# Fitting an antibody to a Streptomyces PqqD family protein

A tryptophan sits at the start of a loop in our target, a PqqD family protein from Streptomyces. The helix leading up to it offers leucines, a proline and a glutamate, and a second helix contributes more of the site, so a binder meets both hydrophobic and polar surface.

Target sequence: MVLHSIRRTARRTGGERPPQKAVVEGLRAEPDLMAKVLPDGRLDLFSPRTGIRHRCGPLGTSMWIALQQNDWDPGRAAAELAPLWGGDEEGIRAELNGWVGEFLAAGLLTIRPH

The binder is an antibody Fv, made of a heavy variable domain (VH) and a light one (VL).

Starting design: VH: QVQLQESGPGLVKPSETLSLTCTVSGFSVGVYFNHWVRQAPGKGLEWLGVIPPNLKTNYNTPFTSRLTISVDTSKNQFSLKLSSVTAADTAVYYCARPDRLGLGHWGQGTLVTVSS VL: EIVLTQSPDFQSVTPKEKVTITCRASQSVKKFLHWYQQKPDQSPKLLIKHATTLESGIPSRFSGSGSGTDFTLTINSLEAEDAATYYCQQIQNGKWTFGQGTKLEIK

Predicted starting complex, target first:
């Protein structure tokens, strides 16, 4: 079955993780996620559906906001952040991918094929 | 409702340090890129510098030896210190914050006069 | 260092006319060019971000165009309240730069 084979092929070849600079597509925030920026700049994330709670410091808060404002597209977020930070866009992208990995592992973001 | 408000002395003597504070509300000062901009009377806007969330400030080149921008997250404030001032530093000083790269939020400005 | 040069420095304009203000960058700033309006004794007000995107609440008679080094702010059918000084501004390499400004006055 072609569709089944295509999905199995993607899983079969997915044993190696892409590099931190790889394009991450199809990111979405957990539905109904509650996000609160605390007075000290920490970000408090809570999913009432799953009960998951996650907290990060001001830099993580900034990265979350940049991702959210760019429709959860790390490439667009990195391109927007590069002029602000005066840095290497690839380095900014690597840092964003690290945060995406943390948010994925915490269950705050998901990847949805389409 | 994002708000910024400058405060500090309106008169500073030559050779002394100009010190201003921006008090912010509606956002956490530690999360955004916080700017100082000035405008000498009858002149254009001049960017002074920025303090980003990682606290690694970036200054306009002519000011690198005289300018310090700092943040106090407990008071939700950020500050400017400009040392060794002269009459050329007489200006309206604005604090500002970006809205997606453009400076969408500005304080009202405060005039600082450098005079004997 | 990136320099932004605006033209003209000053223009006396007639209501209902189309006004064009230009901003030239000394090197490419891609789309990271923003426009501000400043009326006398007021703080600057963001009009256009990313060269072409109109800020919320800004009248549709304002528009922006350009990319790279050559940018234009256009006011279609000027109104008396549009008498102000206009600044372009760019962001590259963690530094912000303003153009020298263009002052518009009503005839």
């Amino acid at each position: 079955m072609v569709l089944h084979s295509i999905r199995r092929t993607a899983r079969r070849t997915g044993g190696e993780r892409p590099p931190q600079k790889a394009v991450v597509e199809g990111l979405r925030a957990e539905p109904d996620l509650m996000a609160k920026v605390l007075p000290d700049g920490r970000l408090d994330l809570f999913s009432p559906r799953t009960g998951i709670r996650h907290r990060c410091g001001p830099l993580g808060t900034s990265m979350w906001i940049a991702l959210q404002q760019n429709d959860w597209d790390p490439g667009r977020a990195a391109a927007e952040l590069a002029p602000l930070w005066g840095g290497d866009e690839e380095g900014i992208r690597a840092e964003l991918n690290g945060w995406v990995g943390e948010f994925l592992a915490a269950g705050l973001l998901t990847i949805r094929p389409h | 409702q994002v708000q910024l408000q400058e405060s500090g002395p309106g008169l500073v003597k030559p050779s002394e340090t100009l010190s201003l504070t921006c008090t912010v509300s509606g956002f956490s000062v530690g999360v955004y890129f916080n700017h100082w901009v000035r405008q000498a009377p009858g002149k254009g806007l001049e960017w002074l510098g920025v303090i980003p969330p990682n606290l690694k400030t970036n200054y306009n080149t002519p000011f690198t030896s005289r300018l310090t921008i700092s943040v106090d997250t407990s008071k939700n404030q950020f500050s400017l210190k400009l040392s060794s001032v002269t009459a050329a530093d007489t200006a309206v000083y604005y604090c500002a914050r970006p809205d997606r790269l453009g400076l969408g939020h500005w304080g009202q400005g405060t005039l600082v006069t450098v005079s004997s | 260092e990136i320099v932004l040069t605006q033209s003209p420095d000053f223009q006396s304009v007639t209501p209902k006319e189309k006004v064009t203000i230009t901003c030239r960058a000394s090197q490419s700033v891609k789309k990271f060019l923003h426009w501000y309006q400043q009326k006398p004794d007021q703080s600057p007000k963001l009009l256009i971000k990313h060269a072409t995107t109109l800020e919320s609440g800004i009248p549709s008679r304002f528009s922006g165009s350009g990319s790279g080094t050559d940018f234009t702010l256009t006011i279609n059918s000027l109104e008396a309240e549009d008498a102000a000084t206009y600044y372009c501004q760019q962001i590259q390499n963690g530094k912000w730069t303003f153009g020298q400004g263009t002052k518009l006055e009503i005839k």

All structures and binding effects described here are inferred by computation, not measured. Residues are numbered sequentially along each chain, and the binder's are marked VH or VL.

In the starting model, the target's tryptophan, W85, meets VH F33, P52 and P53, along with VH N54. Target P83 and L84 lie against the VL loops, VH R100 pairs with target E80, and CDR-H1 reaches across to target P39 and G41. Each trial mutates the running best and is compared with it.

## Trial 1: VL G94->N

VL G94->N, in CDR-L3, leaves predicted binding essentially unchanged. The glycine makes a backbone-to-backbone hydrogen bond with target P83, whereas the asparagine rests against target G86. The pose shifts, bringing VH V31 against target S62 and taking VL I91 off target L84. These gains and losses may simply cancel, and the start remains the running best.

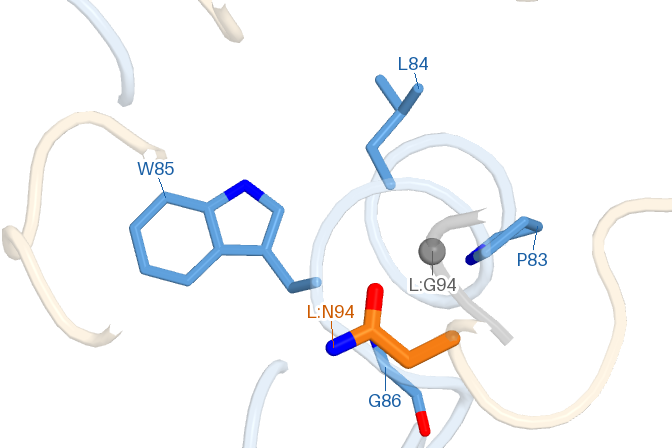
VL G94->N, with the old residue in gray, the new side chain in orange and target P83, L84, W85 and G86 in blue. Each close-up shows one of several predicted models, with close polar atoms joined by dashes; a bond that most other predictions lack is treated as absent in the text.

## Trial 2: VH R100->I

With VH R100->I in CDR-H3, computed binding goes down sharply. The arginine forms a salt bridge with target E80, lies along target Q69 and hydrogen-bonds to its backbone. Short, branched and uncharged, isoleucine can supply neither polar interaction. That is a plausible cause, though the mutant cannot be placed reliably on the target. Arginine stays.

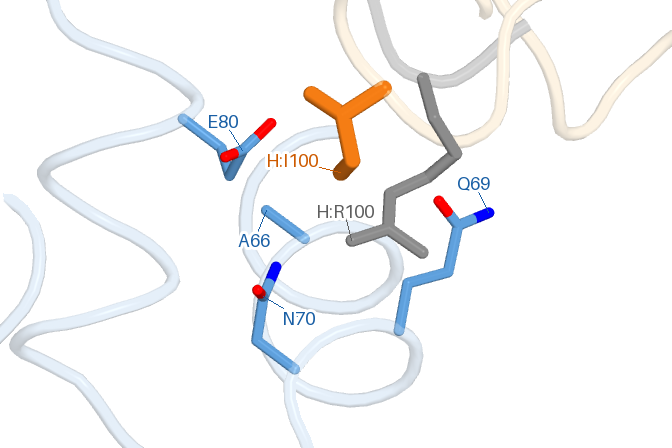
VH R100->I beside target A66, Q69, N70 and E80.

## Trial 3: VH S28->A

The CDR-H1 mutation VH S28->A gives a better predicted binder. Serine hydrogen-bonds to the backbone of target P39 and G41, while alanine only grazes the stretch from target V37 to G41. The pose shifts, and VH V31 settles against target S62.

A hydrogen bond at an interface replaces bonds to water, so its net value can be small. Here, releasing the serine's hold may let the antibody sit more comfortably. The alanine is carried forward.

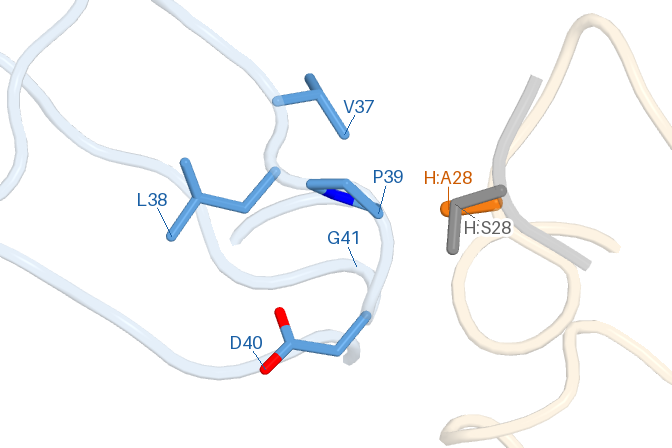
VH S28->A alongside target V37, L38, P39, D40 and G41.

## Trial 4: VH V31->I

Predicted affinity falls with VH V31->I, also in CDR-H1. Valine nestles among target G41, P58, T61 and S62. Isoleucine keeps most of this, including the backbone hydrogen bond to target S62, but loses its packing against that serine. The space seems to suit valine without an extra carbon, and the mutation is dropped.

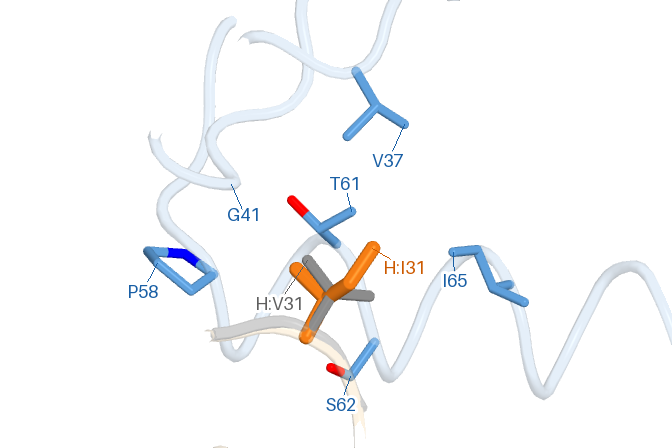
VH V31->I among target G41, P58, T61 and S62.

## Trial 5: VH R100->M

VH R100->M ranks lower than the running best. Methionine finds nonpolar contacts with target A66, Q69 and L81, but gives up the salt bridge to target E80 and the hydrogen bond to target Q69. VL F32 gains contact with target E80, while VH L101 loses both that residue and target L84. The new packing apparently cannot repay these losses, so arginine is kept.

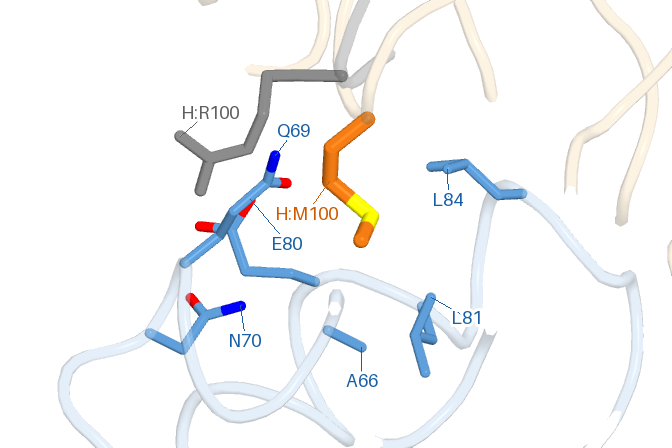
VH R100->M with target A66, Q69, E80 and L81.

## Trial 6: VH F33->R

VH F33->R, in CDR-H1, makes a far poorer predicted binder. Arginine still touches target L84 and W85, as phenylalanine does, but its surroundings suffer. VH V31 loses its backbone hydrogen bond to target S62, and VH P53 and VH N54 come away from target W85. A charge is probably costly to bury against this hydrophobic patch. The running best is unchanged.

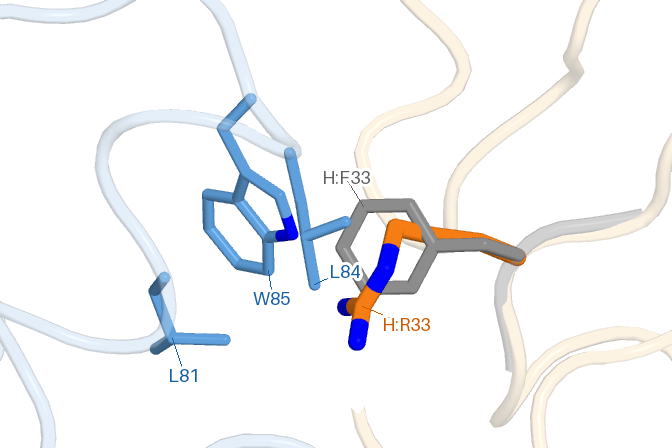
VH F33->R next to target L81, L84 and W85.

## Trial 7: VH F33->W

Computed binding goes up with VH F33->W. Tryptophan keeps the contacts with target L84 and W85 and extends to target L81. Its larger, uncharged ring system likely covers the hydrophobic patch more fully, enough to outweigh the packing lost between VH V31 and target S62 and between VH P53 and target W85. The running best now carries VH S28->A + VH F33->W.

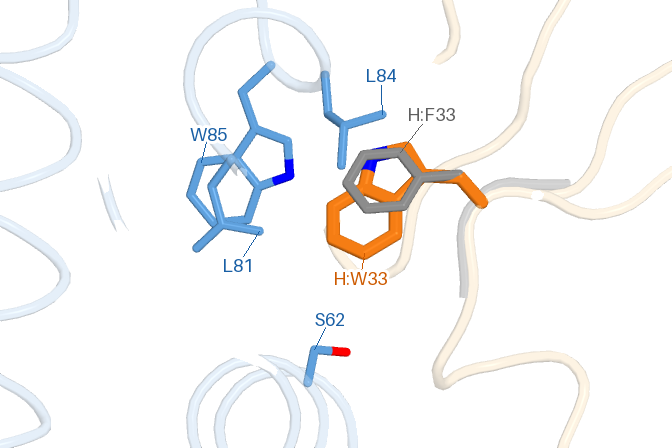
VH F33->W next to target S62, L81, L84 and W85.

## Trial 8: VH R100->L

Predicted binding is greatly reduced by VH R100->L. Leucine lies against target A66, E80 and L81, but cannot pair with the glutamate's charge or bond to the backbone of target Q69. New contacts from VH W33 to target S62 and from VL F32 to target A79 do not rescue it. Filling this space seems to matter less than matching its polar groups, and the leucine is discarded.

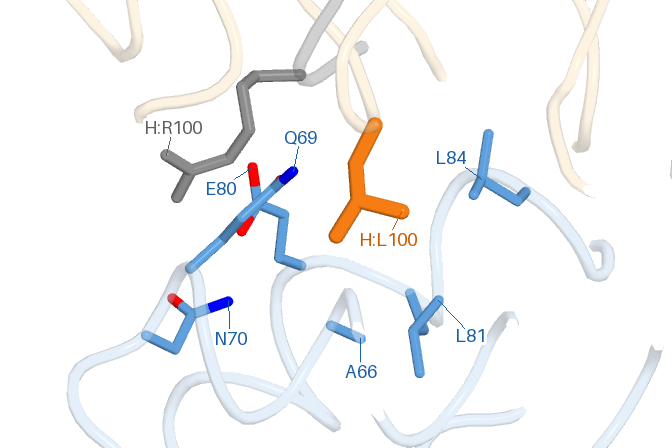
VH R100->L with target A66, Q69, E80 and L81.

## Trial 9: VL I91->S

Predicted affinity rises with VL I91->S in CDR-L3. Isoleucine presses against target P83, which the smaller serine hardly reaches. Elsewhere, VH W33 gains a hydrogen bond to the backbone of target L84, and VH P53 and VH N54 both meet target L59. In exchange, VL G94 loses its backbone bond to target P83, and VH R100 loses its packing against target E80 while keeping the salt bridge.

The benefit looks indirect: less bulk on VL may let the VH loops seat better. The serine joins the running best.

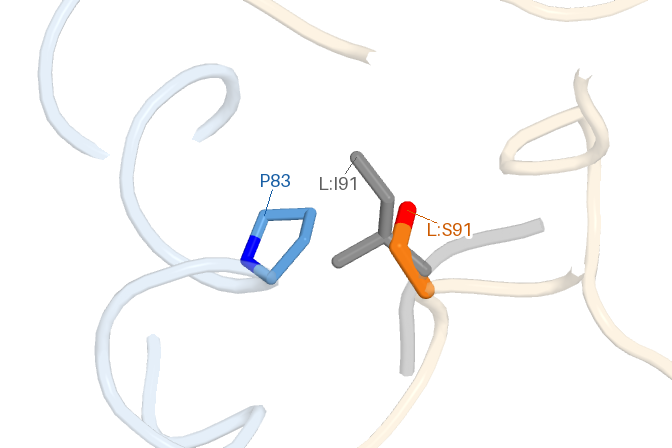
VL I91->S near target P83.

## Trial 10: VH P52->L

VH P52->L, in CDR-H2, ranks far lower and is set aside. In the running best this proline has no consistent contact with the target, and the mutant yields no trustworthy complex, so contacts do not explain the result. Proline restricts the backbone and may hold the loop in a shape its neighbours need.

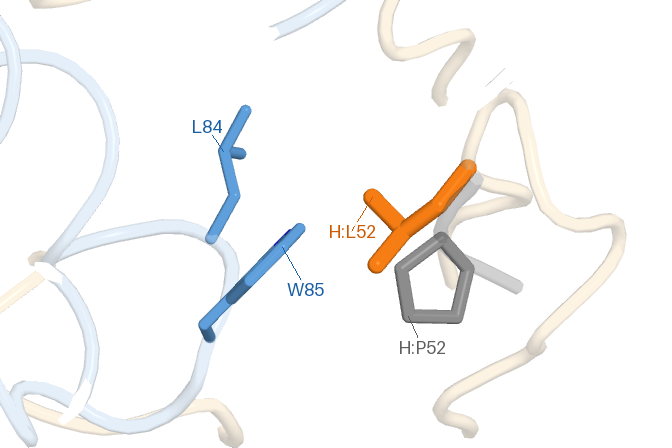
VH P52->L with target L84 and W85.

## Trial 11: VH N54->L

Computed binding goes down steeply with VH N54->L, in the same loop. Asparagine sits against target L59 and W85, which might seem good company for leucine, yet the mutant's position on the target is uncertain. Asparagine's flat polar amide, or its ease in tight turns, may be what this loop requires. It stays in place.

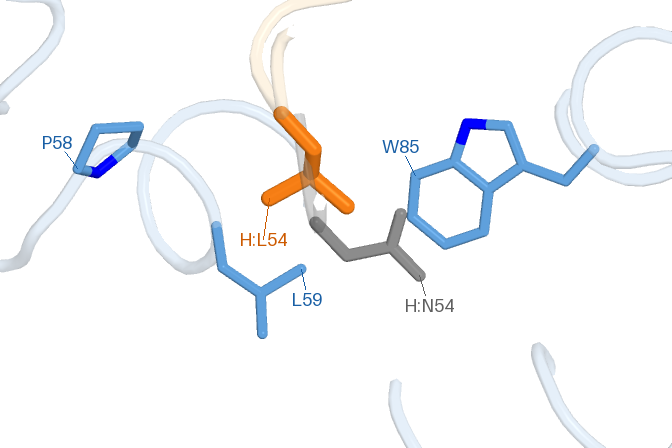
VH N54->L beside target P58, L59 and W85.

## Trial 12: VH G30->I

The CDR-H1 mutation VH G30->I produces a poorer predicted binder. Glycine only brushes target P58, whereas isoleucine makes real contact with it, and VH T73 in the framework reaches target D40. However, VH P53 and VH N54 both lose target L59. The added bulk may lever CDR-H2 away from that helix, and the glycine is retained.

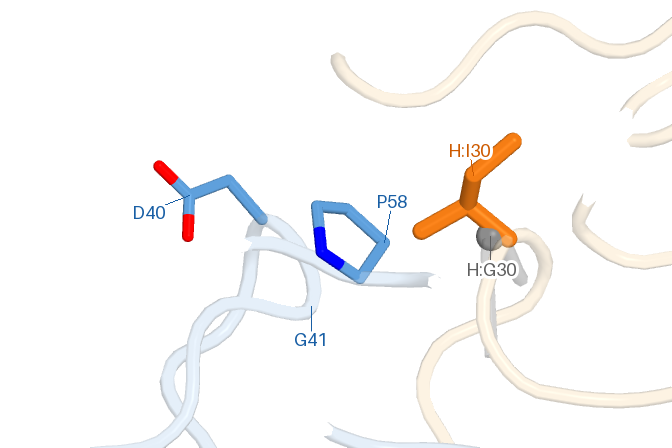
VH G30->I near target D40, G41 and P58.

## Trial 13: VH R100->I

Made on the current running best, VH R100->I again ranks far lower. The arginine's links to target E80 and Q69 are removed and, as in trial 2, no dependable bound arrangement emerges. The mutations accepted since then do not appear to lessen the need for arginine, which remains.

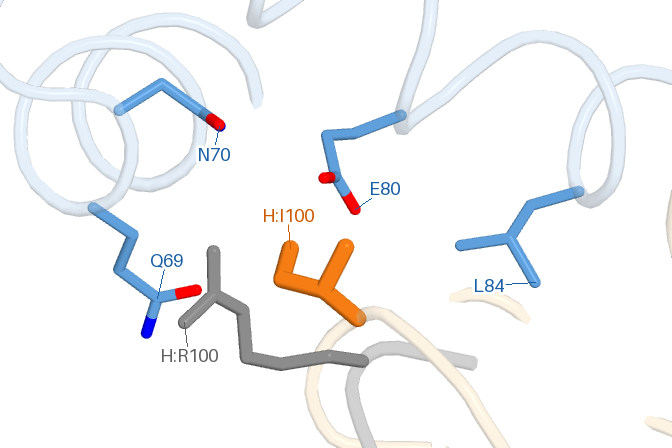
VH R100->I beside target Q69, N70, E80 and L84.

## Trial 14: VH G30->E

With VH G30->E, predicted affinity falls a long way. Glycine lies just at the edge of target P58, and the glutamate variant is too uncertainly placed to read its contacts. Together with the isoleucine result, this suggests the position needs glycine's small size or flexibility. Repulsion from nearby target D40 could add a further penalty. The mutation is not kept.

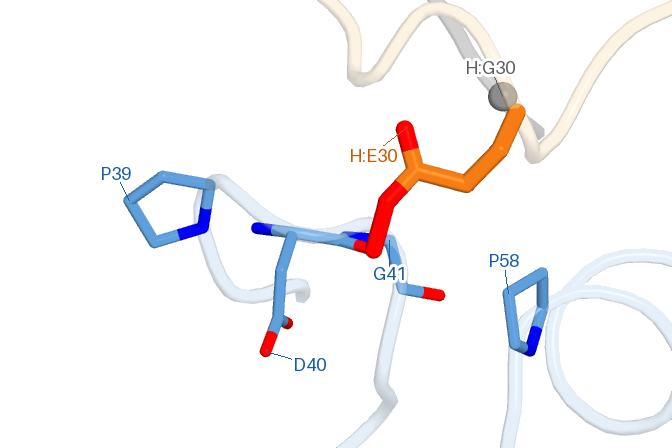
VH G30->E near target P39, D40, G41 and P58.

## Trial 15: VL F32->I

Predicted binding is about the same after VL F32->I, in CDR-L1. Both side chains lean on target P83, so this contact seems to need hydrophobic surface without requiring an aromatic ring. The running best keeps its phenylalanine.

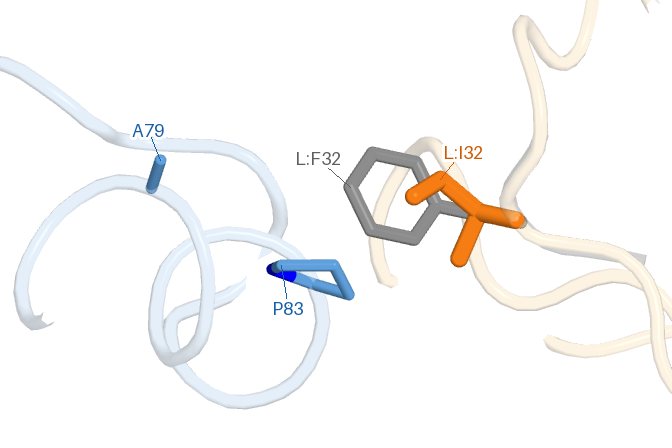
VL F32->I with target A79 and P83.

## Trial 16: VH P53->V

VH P53->V, in CDR-H2, is a much poorer predicted binder. Proline fits against target L59 and S62, and with valine the model finds no convincing way to dock. The two residues are similar in size and both nonpolar, so the ring's shape and its restraint of the backbone are the likely losses. Proline stays.

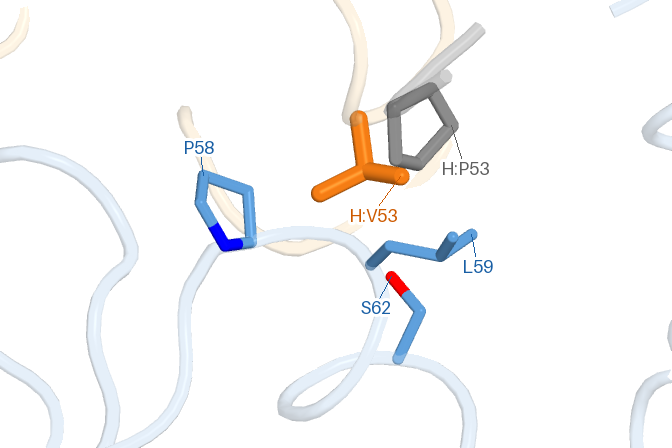
VH P53->V beside target P58, L59 and S62.

## The overall best design

The best design is that of trial 9, combining VH S28->A + VH F33->W + VL I91->S. It ranks far higher than the start in predicted binding, and its interface is modelled with confidence.

Final design: VH: QVQLQESGPGLVKPSETLSLTCTVSGFAVGVYWNHWVRQAPGKGLEWLGVIPPNLKTNYNTPFTSRLTISVDTSKNQFSLKLSSVTAADTAVYYCARPDRLGLGHWGQGTLVTVSS VL: EIVLTQSPDFQSVTPKEKVTITCRASQSVKKFLHWYQQKPDQSPKLLIKHATTLESGIPSRFSGSGSGTDFTLTINSLEAEDAATYYCQQSQNGKWTFGQGTKLEIK

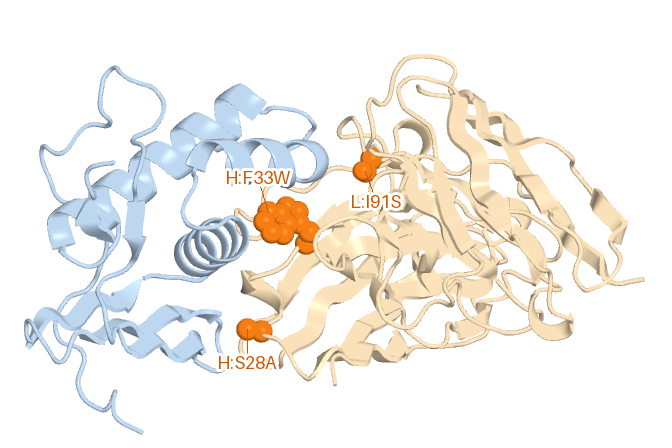
The whole final complex, with the target in pale blue, the binder in pale orange and the side chains that differ from the start as orange spheres.

## What this target wants from a binder

The predictions favor a large aromatic residue on the hydrophobic patch of target L81, L84 and W85. Tryptophan at VH 33 covers it and can also bond to the backbone of target L84, whereas arginine fares very poorly there. At VH 100 the preference reverses: arginine pairs with target E80 and bonds to target Q69, and methionine, leucine and isoleucine all rank lower.

Along the helix bearing target P58, L59 and S62, the models prefer compact residues and a preserved loop shape. That means valine at VH 31, proline at VH 53 and asparagine at VH 54, supported by VH G30 and VH P52. Across the site, VH P98 and VL W96 touch target L84 and VH L101 touches target E80, though none of these binder positions is varied here. Either phenylalanine or isoleucine at VL 32 serves against target P83.

At VH 28 and VL 91, the predictions favor alanine and serine respectively, small side chains that scarcely reach the target. They argue against adding bulk at VH 30 or VH 31, disturbing the CDR-H2 turn, or trading the salt bridge for hydrophobic packing.